# Editing a nanobody against a cyanobacterial STAS domain protein

The starting design is a nanobody that sits with its CDR1 and CDR3 loops against a largely acidic face of its target, a STAS domain-containing protein from Cyanobacteriota. All structures and binding effects here are computed predictions, so experiments could show something different.

Target sequence: MTHSSFLQDELKIVEQIDGDQVILKLNGALSVTTVPYFRQAVQPFIDRKLSAIVLDFEGVTKIVSRGVGAAIDMAVQAKKQGGKLRLENVGKYGRSLYIQGVHLVAEVPELEGFEP

Starting nanobody: QLQLVESGGGLVQPGGSLRLSCEASGFTFSIQRMGWYRQAPGKQRELVAYITSDGSTNYADSVKGRFTISRDNAKNTVYLQMNSLRPEDTAIYYCAKLYRDGDGVEANYWGKGTPVTVSS

Computed backbone of the complex, before any changes:
């Protein structure tokens, strides 16, 4: 059950298996209150050692530093297991993700060749 | 490395047909919105058509019924079938990778383009 008044964000994650990778469609906010759920949703796929875990940001409405940190941590964990984290459809969040260094540990195709 | 490589442009007579192709690489093609833009001499680049990841399509009014956008996810390729071509379709056609922006789409990467000339 998800509920919000003024102070809590929501995040819904829809998974889609695509061959040897999984696509996790993110809908809502990656914020202080949703980061634990995000980590819980991603961890099983890291543990399964898939070749790639694709985070689809199309439905993302907000990303805060705690959320970026979680993505970085998940990317590092995936790499240790021989896989990778790939961020797609980052759109307007691309510059912020670049500044915080996400592209150093995850694949972010929209940021390849990016020079701020 | 993200790449979009267009092909299939050329010179064609009015009423003729062309099929444009765009091969994509360096990203997860199956979940991307893809589209075609065109730019005629002296005009701004305009959206011609786009296709969503699940195959839904959208067309500019000027090309409805004449152009068809399609995709082949196994080949990472998007197509634009252009029928009943008119001189006003003359332009450089660009493949684009799109993202959702509100109720619409915005391009965040274009290819180099393929020229199409419709002339007698």
């Amino acid at each position: 059950m998800t509920h919000s008044s003024f102070l809590q964000d929501e995040l819904k994650i829809v998974e889609q298996i695509d061959g040897d990778q999984v696509i996790l469609k993110l809908n809502g906010a990656l914020s202080v209150t949703t980061v634990p759920y995000f980590r819980q949703a991603v961890q099983p796929f890291i543990d399964r050692k898939l070749s790639a875990i694709v985070l689809d940001f199309e439905g993302v409405t907000k990303i805060v530093s705690r959320g970026v940190g979680a993505a970085i941590d998940m990317a590092v964990q995936a790499k240790k297991q021989g896989g990778k984290l790939r961020l797609e459809n980052v759109g307007k969040y691309g510059r912020s993700l670049y500044i915080q260094g996400v592209h150093l540990v995850a694949e972010v195709p929209e940021l390849e060749g990016f020079e701020p | 490395q993200l790449q979009l490589v267009e092909s299939g442009g050329g010179l064609v007579q009015p009423g003729g047909s062309l099929r444009l192709s765009c091969e994509a690489s360096g990203f997860t093609f199956s979940i991307q919105r893809m589209g075609w833009y065109r730019q005629a001499p002296g005009k701004q680049r305009e959206l011609v058509a786009y296709i969503t990841s699940d195959g839904s399509t959208n067309y500019a009014d000027s090309v409805k019924g004449r152009f068809t956008i399609s995709r082949d996810n196994a080949k990472n390729t998007v197509y634009l079938q252009m029928n009943s071509l008119r001189p006003e379709d003359t332009a450089i056609y660009y493949c684009a990778k799109l993202y959702r922006d509100g109720d619409g789409v915005e391009a965040n990467y274009w290819g180099k383009g393929t020229p199409v000339t419709v002339s007698s």

Numbering runs sequentially along each chain, without an antibody scheme. In CDR1, Thr28 hydrogen-bonds to target Arg86 and Glu88, Ile31 rests against target Ile23 and Asp56, Gln32 hydrogen-bonds to target Glu88, and Arg33 forms a salt bridge with target Glu58. In CDR3, Lys97 and Asn108 hold target Glu110 by a salt bridge and a hydrogen bond respectively, while Tyr99 lies over target Gly91.

## Design 1: G26N and L98Y

With G26N in CDR1 and L98Y in CDR3, computed binding stays about level. Before and after, these positions only graze target Pro109 and Asn89. Elsewhere, binder Tyr99 and Arg100 gain packing, perhaps offsetting losses that include the Arg33 salt bridge and Asn108 hydrogen bond. Neither edit is kept.

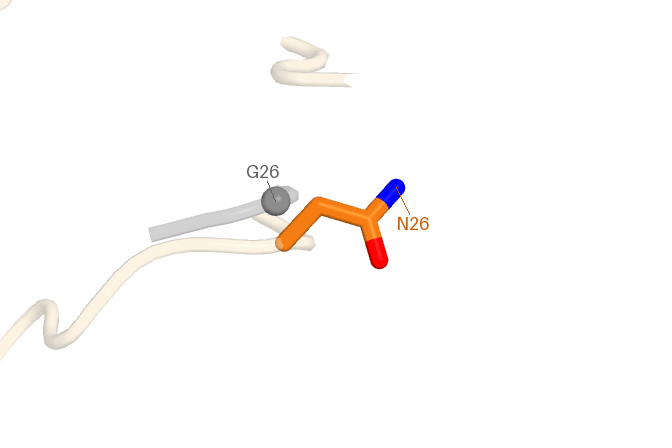
G26N, with the old side chain gray and the new one orange; target residues, blue in close-ups, are too distant to appear. Throughout, dashed lines are the polar contacts of just the one model drawn; the text counts only contacts that most of the models share.

## Design 2: Q32Y and R33K

Pairing Q32Y with R33K in CDR1 sends computed binding down. The original residues bond to target Glu88 and Glu58, and the variant has no reliable placement. A bulky ring or lysine's shorter reach could each be responsible.

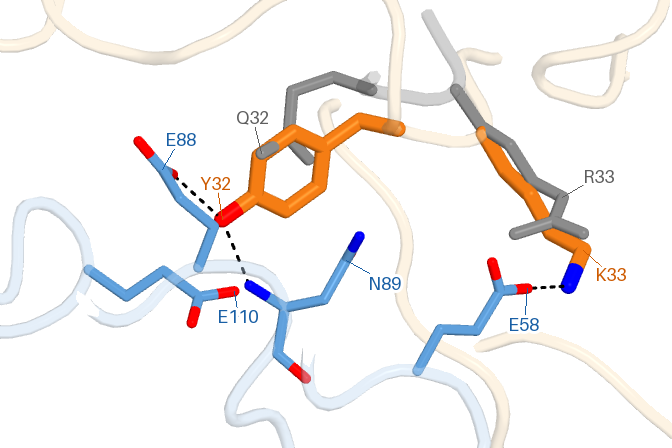
Q32Y and R33K beside target Glu58, Glu88, Asn89 and Glu110.

## Design 3: I31H

I31H lowers computed binding. The new contacts are uncertain, but a polar, flat imidazole probably cannot reproduce isoleucine's fit against target Ile23 and Asp56.

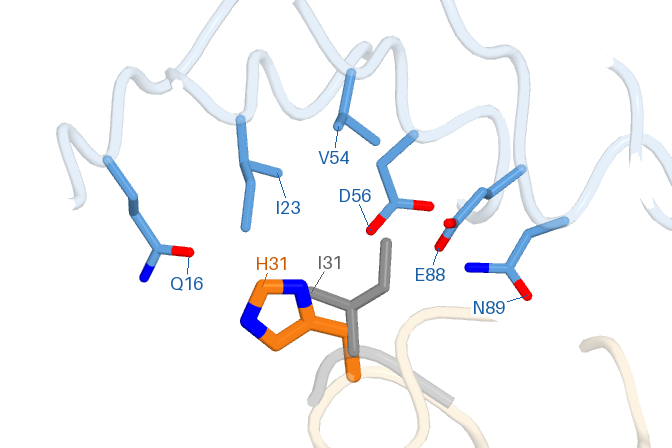
I31H among target Ile23, Val54, Asp56 and Glu88.

## Design 4: Q32R

Under Q32R, computed binding goes down. Arginine looks like a natural partner for target Glu88, yet no dependable complex emerges. It may be too long for the space where glutamine makes its hydrogen bond.

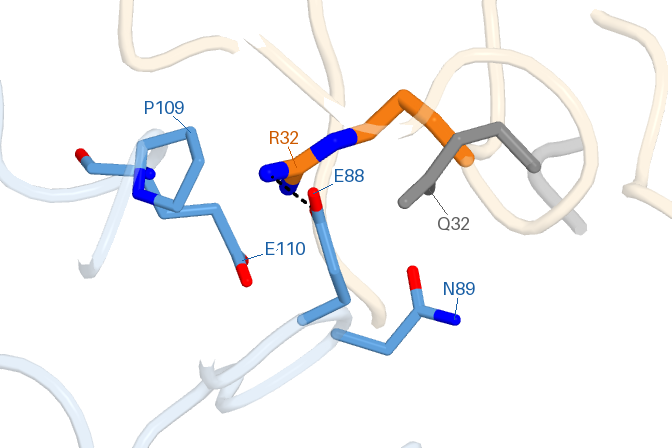
Q32R near target Glu88, Asn89, Pro109 and Glu110.

## Design 5: T28W

The CDR1 edit T28W reduces computed binding. It removes the hydroxyl that bonds to target Arg86 and Glu88. Tryptophan's fused rings may be hard to accommodate here, though the geometry is too uncertain to tell.

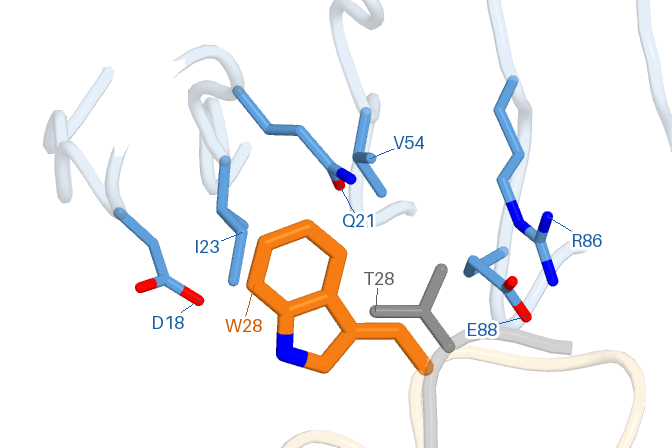
T28W with target Ile23, Val54, Arg86 and Glu88.

## Design 6: I31L and N108G

Combining I31L with N108G makes computed binding fall, leaving the docking unresolved. Leucine changes the shape presented to target Ile23, and glycine removes the CDR3 amide that bonds to target Glu110. Either could account for the loss.

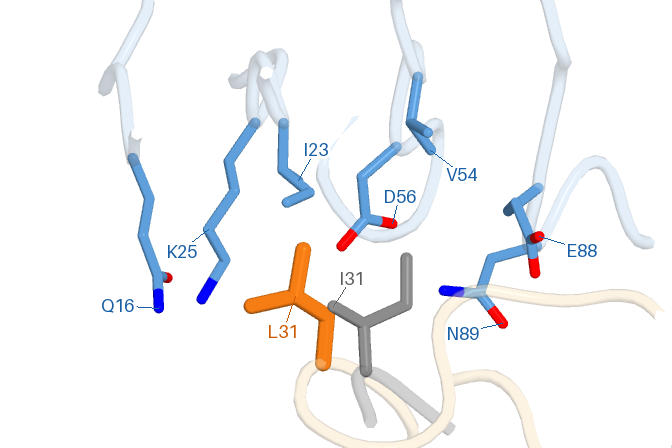
I31L alongside target Ile23, Val54, Asp56 and Glu88.

## Design 7: T28I

With T28I, computed binding goes up. Isoleucine gives up threonine's side-chain hydrogen bonds but keeps the backbone bond to target Glu88 and nestles against target Val54 and Glu88. This part of the sheet seems to reward nonpolar contact despite the surrounding charges.

Elsewhere, binder Lys97 gains a hydrogen bond to target Asn89, and target Lys92 gains packing from binder Tyr99 and a salt bridge from binder Asp101. Binder Phe27 loosens from target Pro109. This becomes the best design so far, and T28I carries forward.

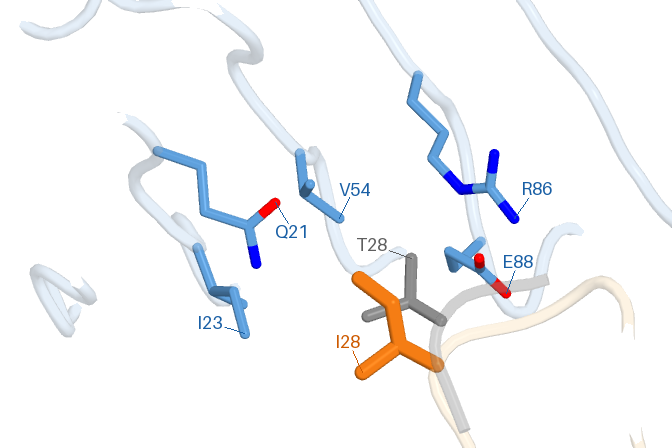
T28I facing target Ile23, Val54, Arg86 and Glu88.

## Design 8: Y99R

Y99R in CDR3 drives computed binding sharply down. Tyrosine covers target Gly91 and Lys92, whereas the variant cannot be placed with confidence. Losing the ring probably hurts, and a positive charge near that lysine may add to the cost.

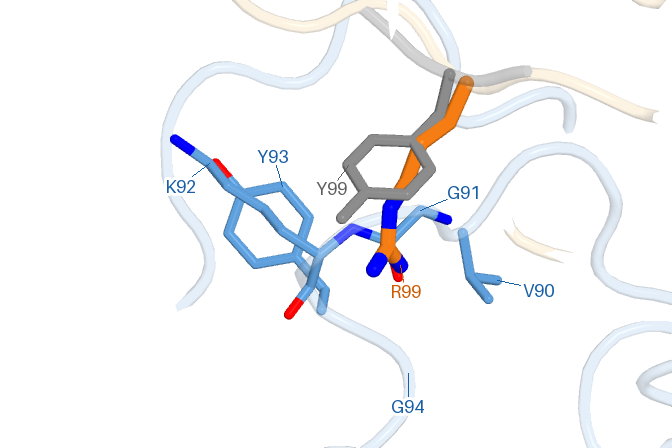
Y99R laid onto the earlier design's pose, by target Gly91, Lys92 and Tyr93.

## Design 9: G104S

G104S leaves computed binding essentially unchanged. Neither glycine nor serine at this CDR3 position touches the target consistently, which likely explains the tolerance. The edit is dropped.

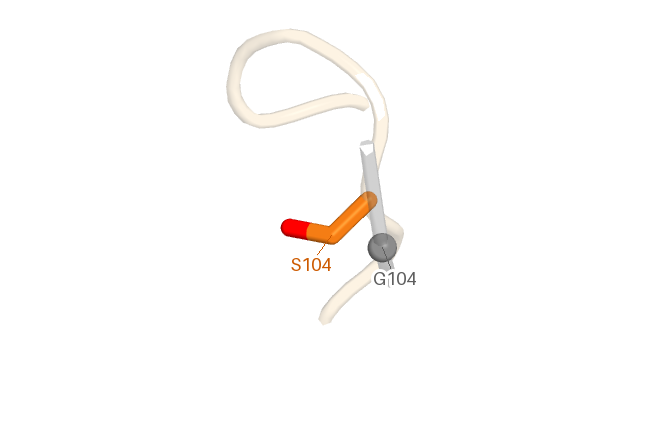
G104S, with no target residue near enough to draw.

## Design 10: F27N and Y99L

When F27N in CDR1 joins Y99L, computed binding drops steeply and no trustworthy pose remains. Binder Phe27 only brushes target Arg86, Glu88 and Pro109, while Tyr99 leans on target Gly91 and Lys92. Both rings disappear together, so their effects cannot be separated.

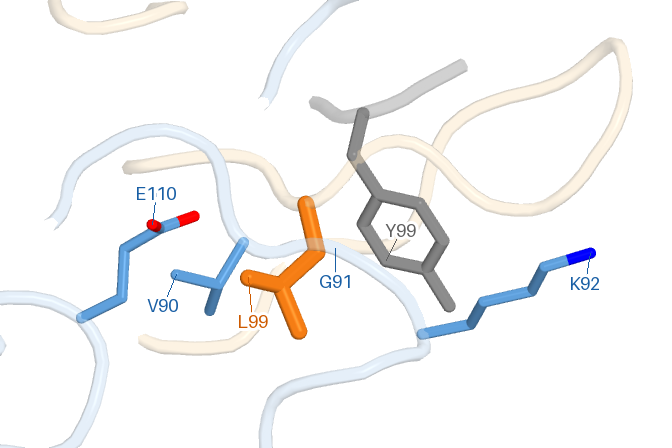
Y99L next to target Val90, Gly91, Lys92 and Glu110.

## Design 11: Q32K and R100G

Q32K plus R100G takes computed binding far down, with no clear bound arrangement. Lysine may fit poorly where glutamine bonds to target Glu88. Binder Arg100 merely skims target Glu58 and Gly59, but glycine there could make CDR3 floppier.

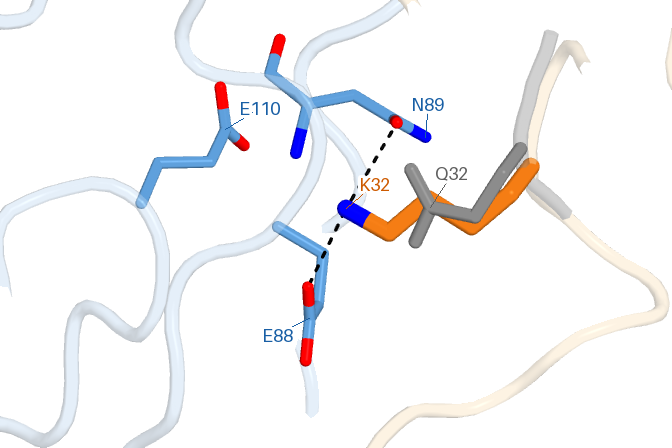
Q32K with target Glu88, Asn89 and Glu110.

## Design 12: F27Y and I28Y

After F27Y and I28Y, computed binding holds roughly steady. Binder Tyr27 makes no lasting contact, while Tyr28 hydrogen-bonds to target Gln21 and spreads across target Ile23, Val54, Arg86 and Glu88. Those gains may be cancelled as binder Gln1 loses its backbone bond to target Glu112 and binder Lys97 its packing against target Glu110. Neither edit carries forward.

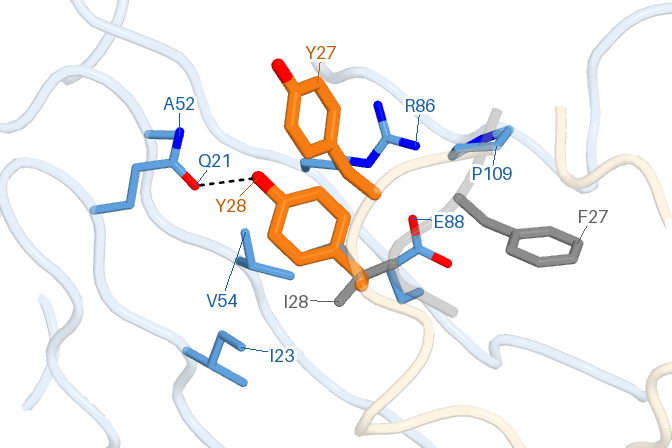
I28Y and F27Y with target Gln21, Ile23, Val54, Arg86, Glu88 and Pro109.

## Design 13: F27R

F27R brings a large fall in computed binding, and the complex becomes ill defined. Phenylalanine's light contacts with the target do not explain this. Since tyrosine is tolerated in design 12, an aromatic ring here may support the shape of CDR1.

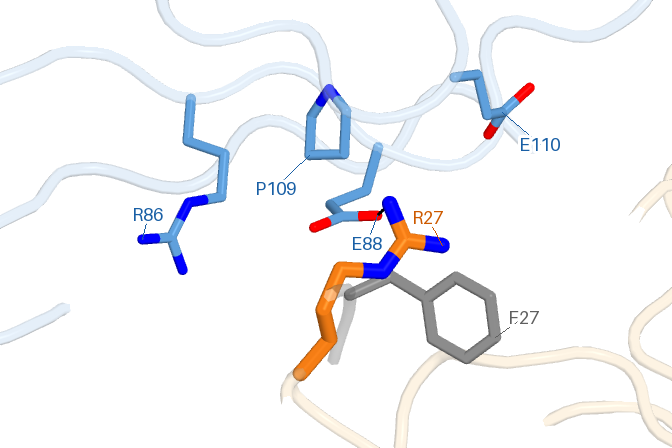
F27R near target Arg86, Glu88, Pro109 and Glu110.

## Design 14: I31Q

With I31Q, computed binding goes down a long way. In the best design so far, Ile31 presses against target Asp56 and Glu88 and makes a backbone hydrogen bond to target Asn89. The variant's position is doubtful, but a flexible amide is plausibly a poor substitute for a compact hydrophobic group.

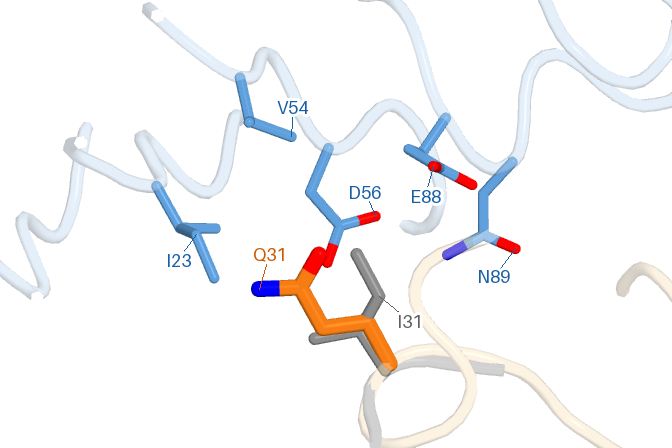
I31Q laid onto the earlier design's pose, among target Ile23, Asp56, Glu88 and Asn89.

## Design 15: N108D

N108D cuts computed binding heavily, and no convincing pose results. Asparagine can donate a hydrogen bond to target Glu110, while aspartate cannot and brings a like charge. Repulsion may matter more, since design 1 loses that bond at no net cost.

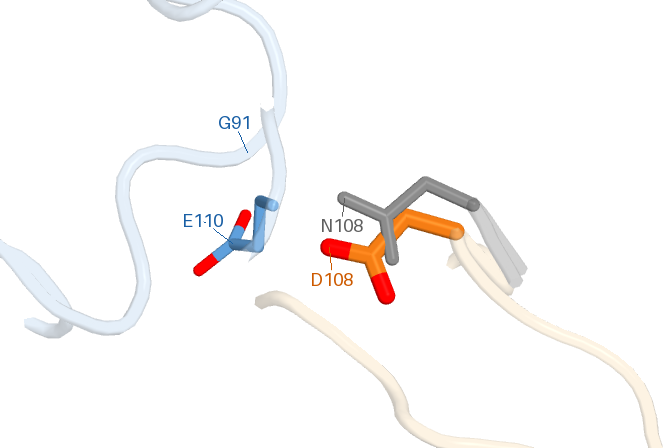
N108D beside target Gly91 and Glu110.

## Design 16: Q32S and D54G

Together, Q32S and D54G send computed binding up by a large margin. Binder Ser32 hydrogen-bonds to target Asn89, replacing glutamine's bond to target Glu88, and its small size may let CDR1 settle more comfortably.

Binder position 54, in CDR2, has no steady contact before or after, although removing a negative charge could help against an acidic surface. Neither edit is tested alone, so the credit belongs to the pair. Both join T28I in the best design so far.

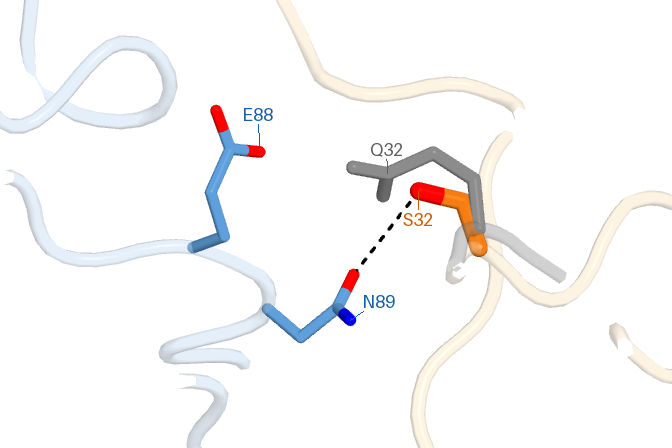
Q32S with target Glu88 and Asn89.

## Design 17: I31S

I31S pushes computed binding far down. Isoleucine now sits against target Ile23, Asp56 and Glu88. Serine is probably too small and polar to fill that space, though its own contacts cannot be established.

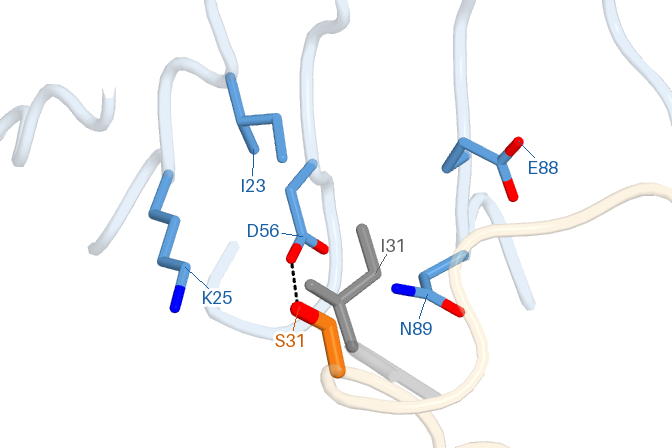
I31S among target Ile23, Lys25, Asp56, Glu88 and Asn89.

## Design 18: S32Y

Following S32Y, computed binding plunges and the nanobody has no settled placement. The small hydroxyl side chain that bonds to target Asn89 gives way to a large ring, so the result supports the idea that room here is limited.

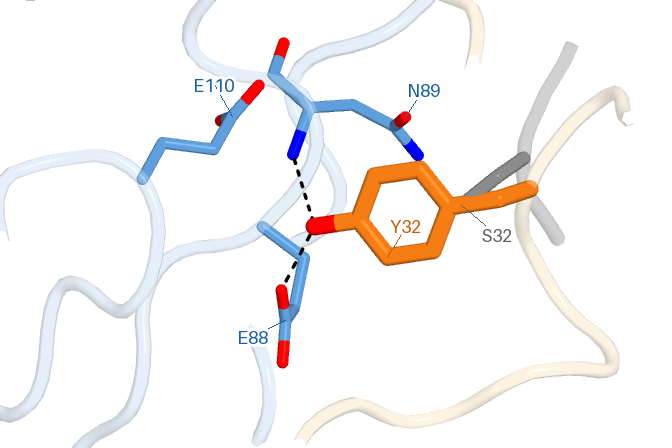
S32Y near target Glu88, Asn89 and Glu110.

## Design 19: Y99S and R100H

With Y99S and R100H in CDR3, computed binding goes down markedly. Neither new residue keeps a steady contact, so the packing over target Gly91 and Lys92 and the faint touch on target Glu58 vanish. Binder Asn108 also loses its bond to target Glu110. The missing ring is a plausible cause, but the edits are not separated.

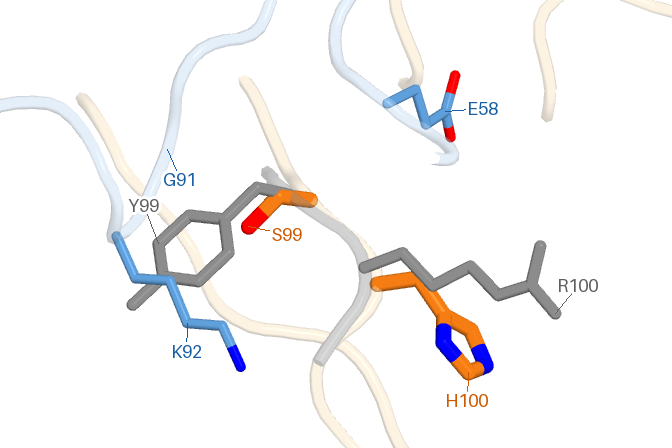
Y99S and R100H by target Glu58, Gly91 and Lys92.

## The final design and what the target wants

The best overall is design 16, carrying T28I, Q32S and D54G. Its computed binding is far above the start, and its predicted interface is moderately confident.

Final nanobody: QLQLVESGGGLVQPGGSLRLSCEASGFIFSISRMGWYRQAPGKQRELVAYITSGGSTNYADSVKGRFTISRDNAKNTVYLQMNSLRPEDTAIYYCAKLYRDGDGVEANYWGKGTPVTVSS

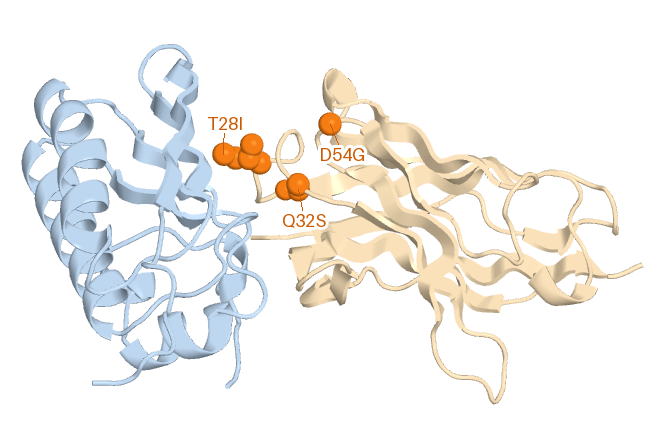
The final complex, with the target pale blue, the binder pale orange and side chains that differ from the start as orange spheres.

In CDR1, the predictions favor nonpolar packing on the target's sheet, flanked by polar contacts. Binder position 28 does well with isoleucine against target Val54 and Glu88, with tyrosine comparable alongside F27Y. Position 31 prefers isoleucine to everything tried. Position 32 does best as a small serine reaching target Asn89, at least together with D54G, and position 27 appears to need an aromatic ring. Binder Arg33 pairs with target Glu58.

In CDR3, the favored arrangement keeps Tyr99 over target Gly91 and Lys92, Asp101 paired with that lysine, and Lys97 and Asn108 on target Glu110.

The predictions argue against tryptophan at binder position 28, polar residues at 31, bulky or positive residues at 32, losing the ring at 27 or 99, and an acid at 108. Although this face is acidic, every newly introduced arginine lowers computed binding, which suggests that fit matters more than added positive charge.